The target is a cysteine-rich CPCC domain-containing protein from Hyphomonadaceae.

Target sequence: MFKRSTCQCCRLPTLLSSDGFEPCTVCGWDDTRLEDGLTPETAREHLLQNGPANQTAETALSNPARMELIAYAMSVLNGHEKLDSALLESLLLADEMAQDF

Starting minibinder: SLSAFYALSPGEQAEVIRKAKEIVPSGEFEELLSGAVNGRRSPNFLKGRLKITYIFIMEAEAKAKSKAEKEHVQVALELLSFIKYIVKKRIKAQ

In silico complex, binder last:
Amino acid sequence: MFKRSTCQCCRLPTLLSSDGFEPCTVCGWDDTRLEDGLTPETAREHLLQNGPANQTAETALSNPARMELIAYAMSVLNGHEKLDSALLESLLLADEMAQDF
Amino acid sequence: SLSAFYALSPGEQAEVIRKAKEIVPSGEFEELLSGAVNGRRSPNFLKGRLKITYIFIMEAEAKAKSKAEKEHVQVALELLSFIKYIVKKRIKAQ
């Protein structure tokens, strides 16, 4: 099995590539944020306080795989659970396969 | 840039494909990977094939009982997710 790269913002192994092509599916971070003057540290503070910026209650209800992934990731980030890499990988794959292109 | 699949050695890549082929009809992953990487197939064609292949893998997941079967399902999903990523890059590059 191949390993994911670690996102600079959420610090979870979420990335299929280190090329910066797609935002982190958990927190939405990508390297274009650096060009806008946003640091990973500031983005992480916002993530911990408010959850992922691109998540709403309506979005979560319409995508169960997305809801499960975000709930688990935030539980780990908030220190309520230890990271289980196999569980995270399964949740990432379910979310990725549920997404449209 | 580096990706998880391309970070593997050629022997490791072959083993990933071999395990994935236990789950899905022969030639499917080779065709998907070649079609995505070499541009032999349009993104719309590949989208359809990816969806059908995902259904086969999920059916296999529901039936998987042994540790080996579950591992092969996981490897197939990882490879499919990587191929989907390549297709997404091609769509955005157009």

All structures and binding outcomes here come from computational prediction, and none has been measured.

Trial 1 introduces Phe82Met/Lys88Tyr/Lys92Met into binder helix 5. Phe82 lies against target Phe2 and Lys92 against target Phe21, while Lys88 forms a salt bridge with target Glu22 and a hydrogen bond to Gln99. The swaps are predicted to be deleterious. The variant cannot be placed reliably on the target, perhaps partly because tyrosine cannot pair its charge with Glu22. The starting design remains the parent, the best so far, on which the next trial is built and judged.

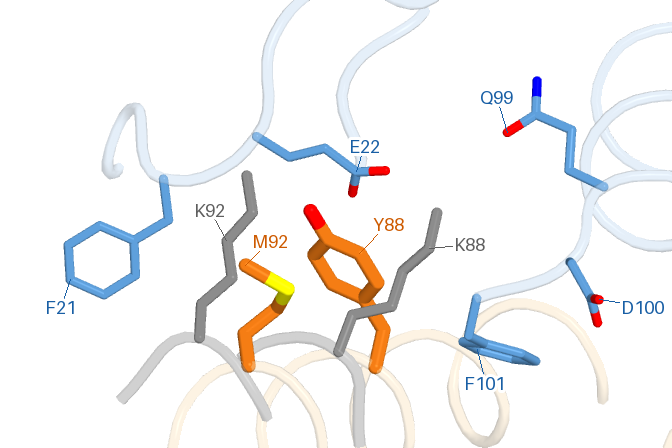
Lys88Tyr and Lys92Met with target Phe21, Glu22 and Phe101, showing old side chains in gray, new ones in orange and target residues in blue. Throughout, dashed lines are the polar contacts of just the one model drawn; the description keeps to bonds found in a majority of the models.

Trial 2 is Ser1Ile/Lys84Glu. Binder Ser1 touches target Asp19, and Lys84, in helix 5, contacts target Met97 and Phe101 and hydrogen-bonds to the backbone of Glu96 and Gln99. Computed binding goes down sharply. No dependable binding mode emerges, possibly because glutamate is repelled by the target's acidic C-terminal stretch.

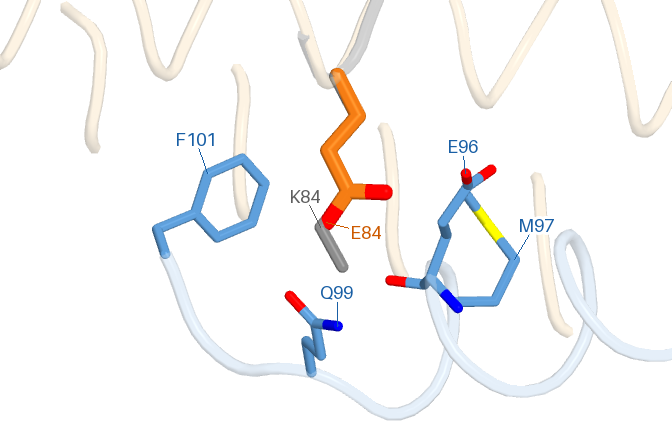
Lys84Glu, overlaid on the parent's pose, with target Glu96, Met97, Gln99 and Phe101.

Trial 3 combines Glu31Asp/Glu78Arg. Binder Glu31, in helix 3, has no stable target contact, whereas Glu78, in helix 5, rests on target Met1 and Phe2, close to the like-charged Glu89. The pair is expected to enhance affinity and is carried forward. Arg78 keeps both contacts, reaches target Leu93 and forms a salt bridge with Glu89. Turning repulsion into attraction is the likely cause, since Asp31 stays off the interface.

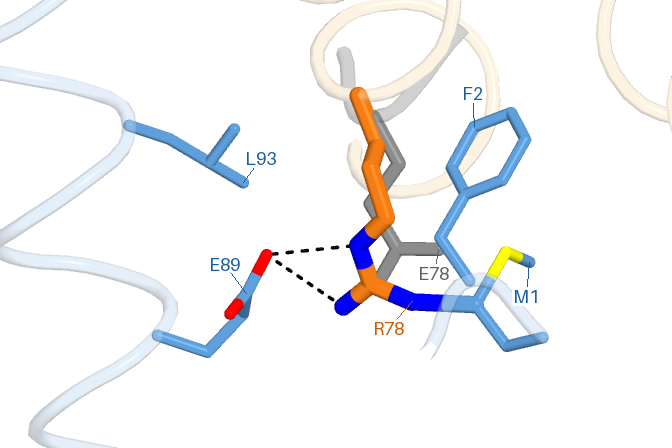
Glu78Arg with target Met1, Phe2, Glu89 and Leu93.

Trial 4 tests Ser1Asp/Tyr54Arg/Lys84Met. Binder Ser1 grazes target Asp19, Tyr54 in helix 4 touches target Met97, and Lys84 retains its backbone hydrogen bonds and contact with target Phe101. Predicted affinity decreases. The variant's position is uncertain, but an acid near target Asp19 or a charge against Met97 could be responsible, so methionine at 84 cannot be judged separately.

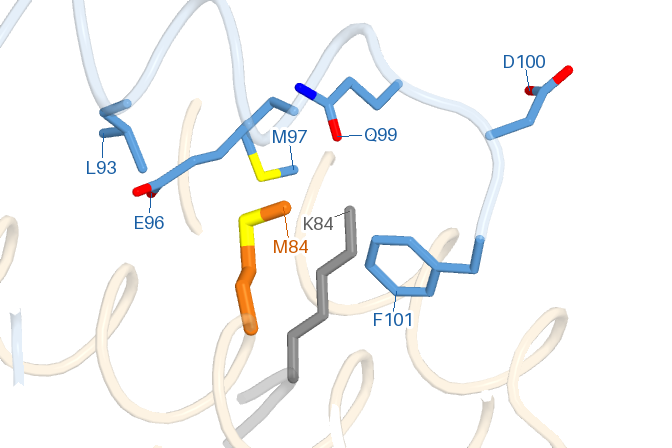
Lys84Met with target Leu93, Glu96, Met97 and Phe101.

Trial 5 makes Glu61Lys/Glu69Asp/Lys84Leu. Neither binder glutamate, in helices 4 and 5 respectively, engages the target steadily, while Lys84 still meets target Glu96, Gln99 and Phe101. The combination is predicted to be strongly beneficial and becomes the parent. Leu84 nestles among target Leu16, Glu96, Met97 and Phe101, Lys61 hydrogen-bonds to target Ser90, and Asp69 makes no steady contact. Binder Leu2 also settles against target Phe2 and Lys3. Leucine plausibly suits this largely nonpolar pocket better than a charge does, although no swap is tested alone.

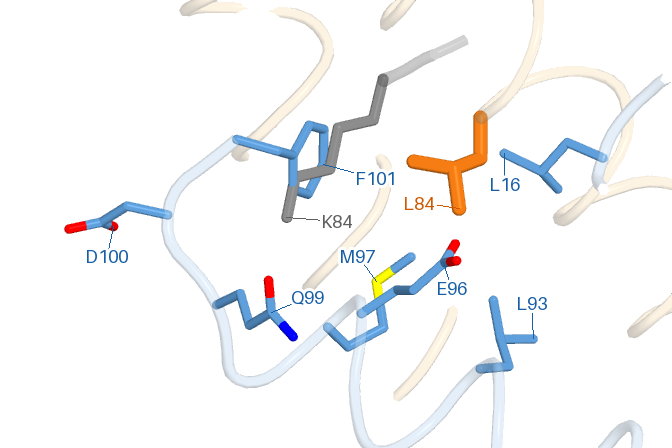
Lys84Leu with target Leu16, Glu96, Met97 and Phe101.

Trial 6 alters helix 5 with Leu80Arg/Lys88His/Lys89Glu. Binder Leu80 brushes target Met97, while Lys88 and Lys89 flank target Phe21 and form salt bridges with Glu22 and Asp19, respectively. By the model, this variant is far less likely to bind. It finds no reliable placement, probably because both ion pairs are forfeited and a negative charge now faces an acidic loop.

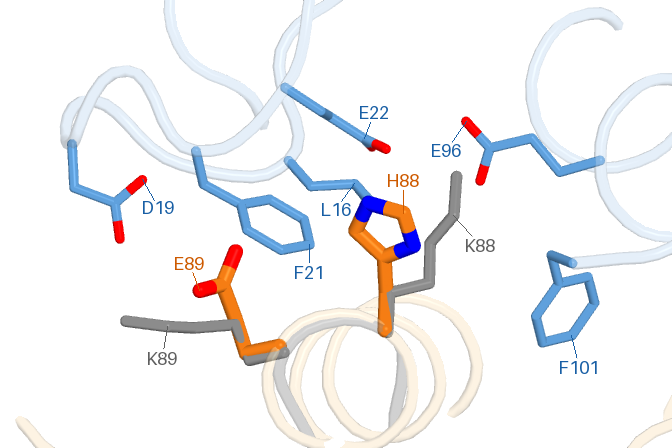
Lys88His and Lys89Glu, overlaid on the parent's pose, with target Asp19, Phe21 and Glu22.

Trial 7 is Val16Ile/Arg78Lys/Ser81Val. Binder Val16, in helix 2, touches target Phe2; Arg78 contacts target Met1, Phe2 and Glu89; and Ser81 lies loosely by target Arg4, Leu16 and Leu93. Computed binding goes down. Ile16 shifts to target Met1, Val81 meets Leu93, and Lys78 keeps only Phe2. Lysine's shorter reach may matter, as may valine's lack of a hydroxyl.

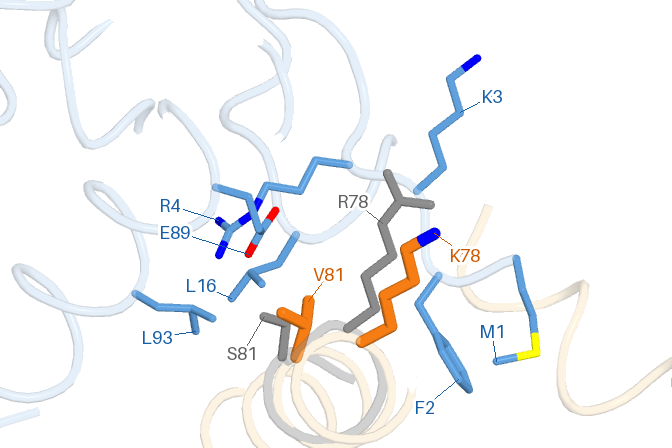
Arg78Lys and Ser81Val with target Phe2, Arg4, Glu89 and Leu93.

Trial 8 pairs Leu2Phe/Lys89Ala. Binder Leu2, in helix 1, lies against target Phe2, Lys3, Arg4 and Leu16 and shares a backbone hydrogen bond with Lys3. Lys89 engages target Asp19 and Phe21. Predicted affinity decreases greatly. The new phenylalanine only skims target Leu16 and Ser17, and Ala89 has no steady partner, suggesting that both ends of the binder loosen.

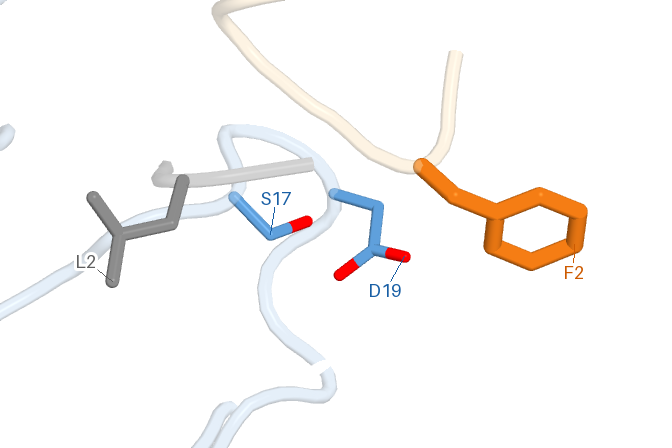
Leu2Phe, with the parent overlaid on the new pose, beside target Ser17 and Asp19.

Trial 9 makes the single swap Tyr85Phe in helix 5, where the tyrosine covers target Leu16 and Ser17 and hydrogen-bonds to Asp19. It is expected to reduce affinity. Phe85 keeps the ring contacts and adds target Glu22 but loses the hydrogen bond, so the hydroxyl appears useful beside this polar loop.

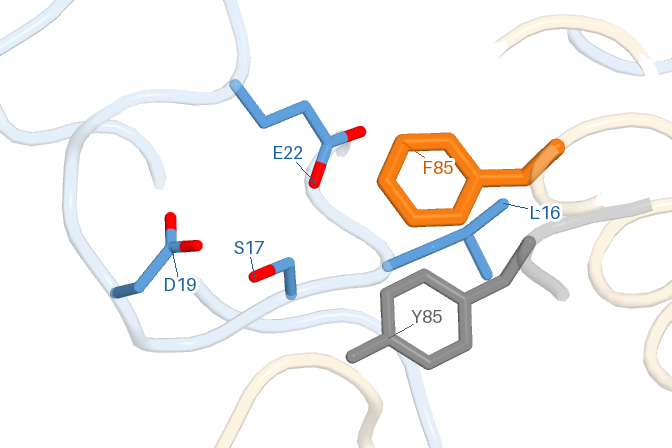
Tyr85Phe with target Leu16, Ser17, Asp19 and Glu22.

Trial 10 introduces Leu2Met/Leu8Met/Val87Ile. Binder Leu2 holds the target's N-terminal residues, Leu8 in the following loop touches target Phe2, and Val87 in helix 5 grazes target Phe101. The set is predicted to be neutral, and the parent is kept. Met8 and Ile87 reproduce the old contacts, while the methionine at position 2 disengages. New contacts from binder Ala4 to target Phe2 and from Leu50 to target Met97 may compensate.

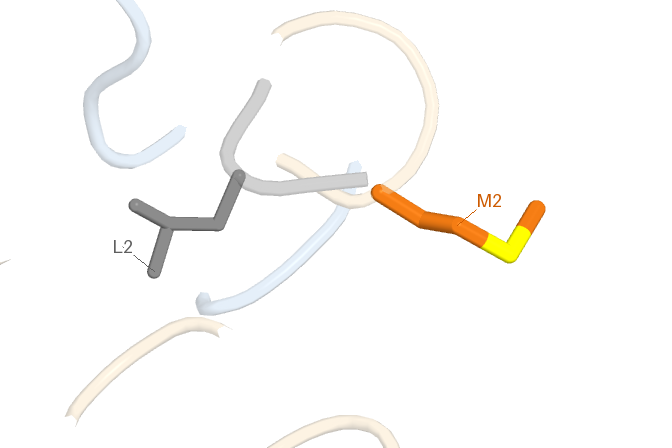
Leu2Met, with the parent overlaid on the new pose and no target residue near enough to draw.

Trial 11 is Lys47Met, in helix 4. The lysine leans on the target's terminal Phe101 and hydrogen-bonds to its backbone. By the model, the variant is less likely to bind. Met47 preserves only the nonpolar contact, which suggests that the chain end prefers a positively charged hydrogen-bond donor.

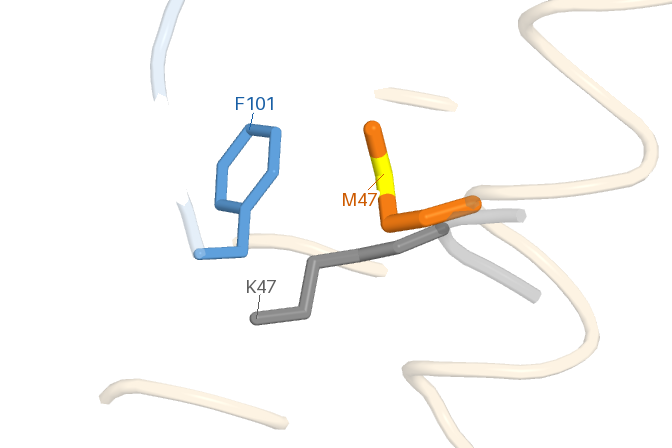
Lys47Met with target Phe101.

Trial 12 tests Leu2Met/Lys47Asn/Lys51Phe. Binder Leu2 and Lys47 contact the target's two ends, and Lys51, in helix 4, touches target Met97 and hydrogen-bonds to the backbone of Met97 and Gln99. The swaps are predicted to be strongly deleterious. No trustworthy pose results. Because Leu2Met was tolerated in trial 10, removal of the lysines is the likelier cause.

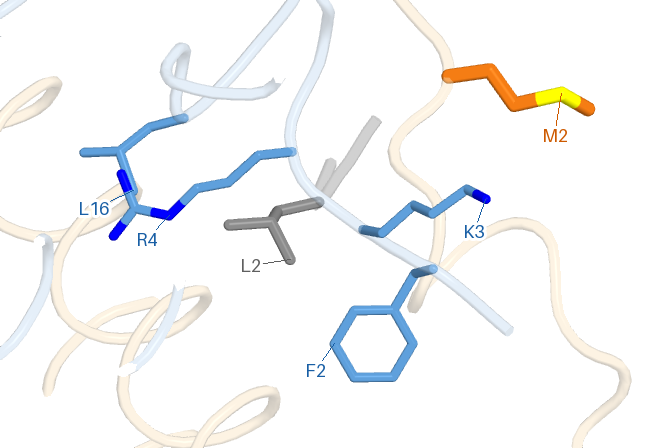
Leu2Met, overlaid on the parent's pose, with target Phe2, Lys3, Arg4 and Leu16.

Trial 13 combines Lys51Val/Arg78Phe/Lys92Val. Binder Lys51 bonds to the target backbone at Met97 and Gln99, Arg78 pairs with target Glu89, and Lys92 rests on target Phe21. Computed binding goes down steeply. Val51 retains only nonpolar contact with Met97, Phe78 lies on target Phe2 and Lys3 without a salt bridge, and Val92 loses Phe21. Shedding so much positive charge probably suits this acidic surface poorly.

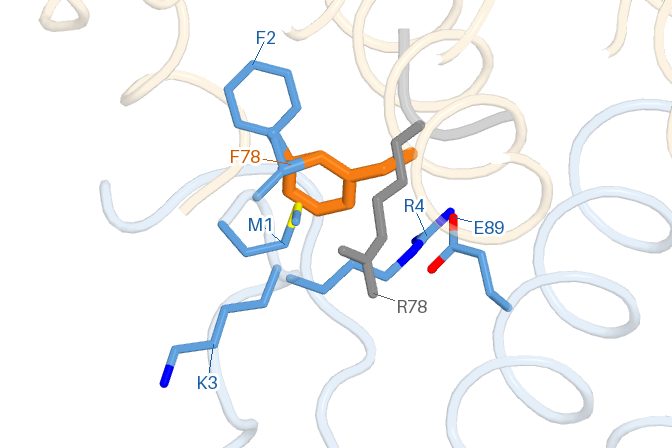
Arg78Phe with target Phe2, Lys3 and Glu89.

Trial 14 makes Ser1Leu at the binder's N terminus, where serine lightly touches target Phe2, Lys3, Ser5, Ser17 and Ser18. Predicted affinity decreases. Leu1 finds no steady partner, and binder Leu2 moves from target Phe2 and Lys3 toward Ser17. A small polar residue may fit this mostly polar spot better.

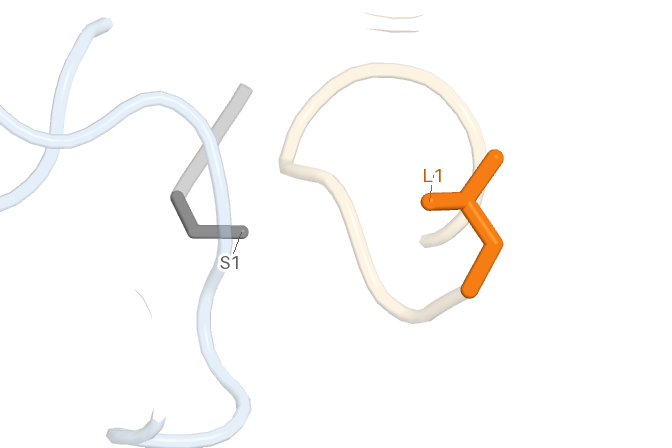
Ser1Leu, with the parent overlaid on the new pose and no target residue within drawing range.

Trial 15 is Lys89Asn, at the binder lysine that pairs with target Asp19 and lies against Phe21. The swap is expected to reduce affinity. Asn89 holds neither contact, implying that length and positive charge are useful here, consistent with the glutamate and alanine variants.

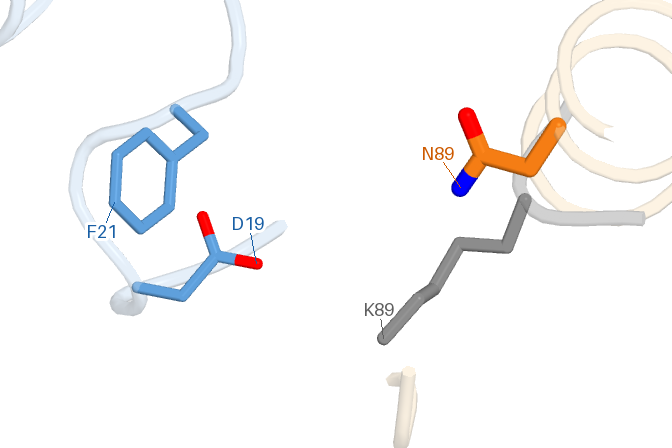
Lys89Asn with target Asp19 and Phe21.

Trial 16 introduces Tyr54Phe in helix 4, where the ring sits on Leu93, Ala94 and Met97 of a target helix. Predicted affinity increases, and the variant becomes the parent. Phe54 contacts target Ser90, Leu93 and Ala94, while binder Leu50 gains target Met97 and Met58 gains Ser90. Removing the hydroxyl probably lets the helices fit together better, outweighing the lost Arg78 salt bridge and hydrogen bonds from binder Lys51 and Lys61.

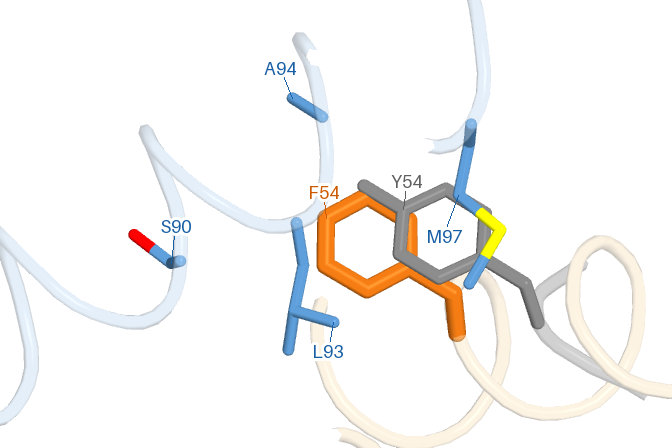
Tyr54Phe with target Ser90, Leu93, Ala94 and Met97.

Trial 17 pairs Leu79Phe/Tyr85His in helix 5. Binder Leu79 grazes target Phe2, and Tyr85 now covers target Leu16, Ser17 and Phe21. The pair is predicted to be deleterious. Phe79 meets target Phe2 more fully, but His85 keeps only Leu16, and binder Lys88 loses packing against target Phe21 and Glu22. The smaller ring may support this loop less well.

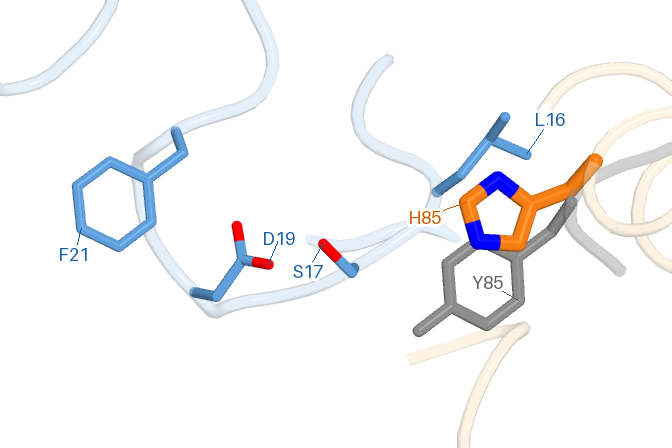
Tyr85His with target Leu16, Ser17, Asp19 and Phe21.

Trial 18 tests Tyr85Lys, at the same ring over target Leu16, Ser17 and Phe21. By the model, the variant is much less likely to bind. Lys85 reaches only Leu16, and the binder's N terminus loses its backbone bonds to target Lys3. Positive charge apparently cannot replace a broad aromatic surface here, despite the nearby acids.

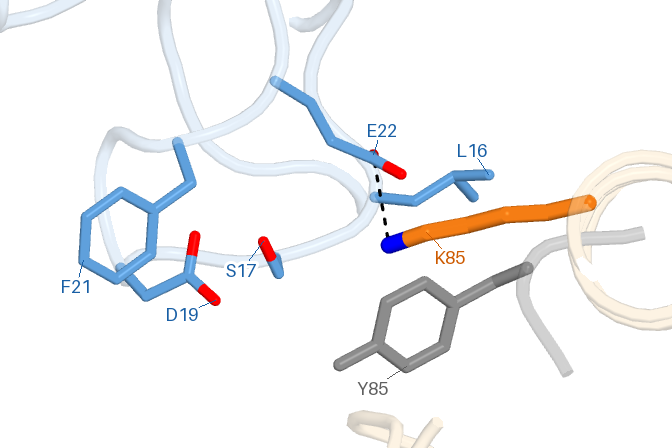
Tyr85Lys with target Leu16, Ser17, Asp19, Phe21 and Glu22.

The best design overall is that of trial 16, carrying Glu31Asp/Tyr54Phe/Glu61Lys/Glu69Asp/Glu78Arg/Lys84Leu. Its interface is modelled with confidence, and its predicted binding is far better than the starting design's.

Final minibinder: SLSAFYALSPGEQAEVIRKAKEIVPSGEFEDLLSGAVNGRRSPNFLKGRLKITFIFIMEAKAKAKSKADKEHVQVALRLLSFILYIVKKRIKAQ

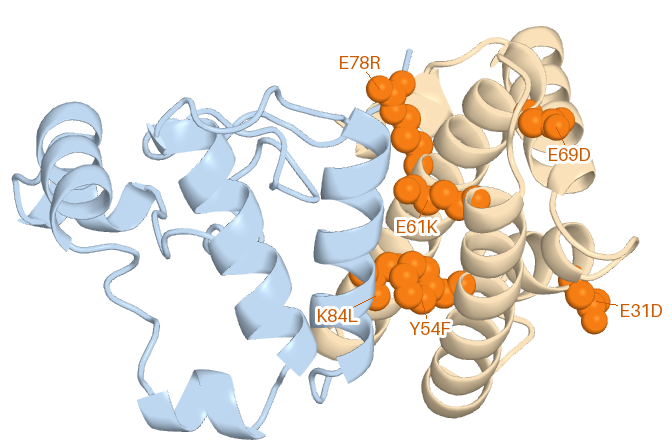
The final complex, with the target pale blue, the binder pale orange and side chains that differ from the start as orange spheres.

The predictions favor a nonpolar center on binder helices 4 and 5, edged with long basic side chains. Phenylalanine suits binder position 54, against target Leu93 and Ala94. Leucine at 84 fits between target Leu16 and Phe101, although it was only tested alongside other swaps. Position 85 prefers tyrosine over phenylalanine or lysine, and probably histidine, against the target's Leu16 to Phe21 loop.

Around this center, the predictions favor lysine at binder 47 for the target's C terminus and at 89 for the Asp19 and Phe21 region. Combined swaps also support lysines at 51, 88 and 92 and arginine at 78, although the arginine's salt bridge to target Glu89 does not persist in the final model. Binder position 1 does best as serine, and position 2 accepts leucine or methionine. The changes to avoid are acids facing the target's acidic patches, removal of the bordering positive charges, and bulky nonpolar residues at the binder's first position.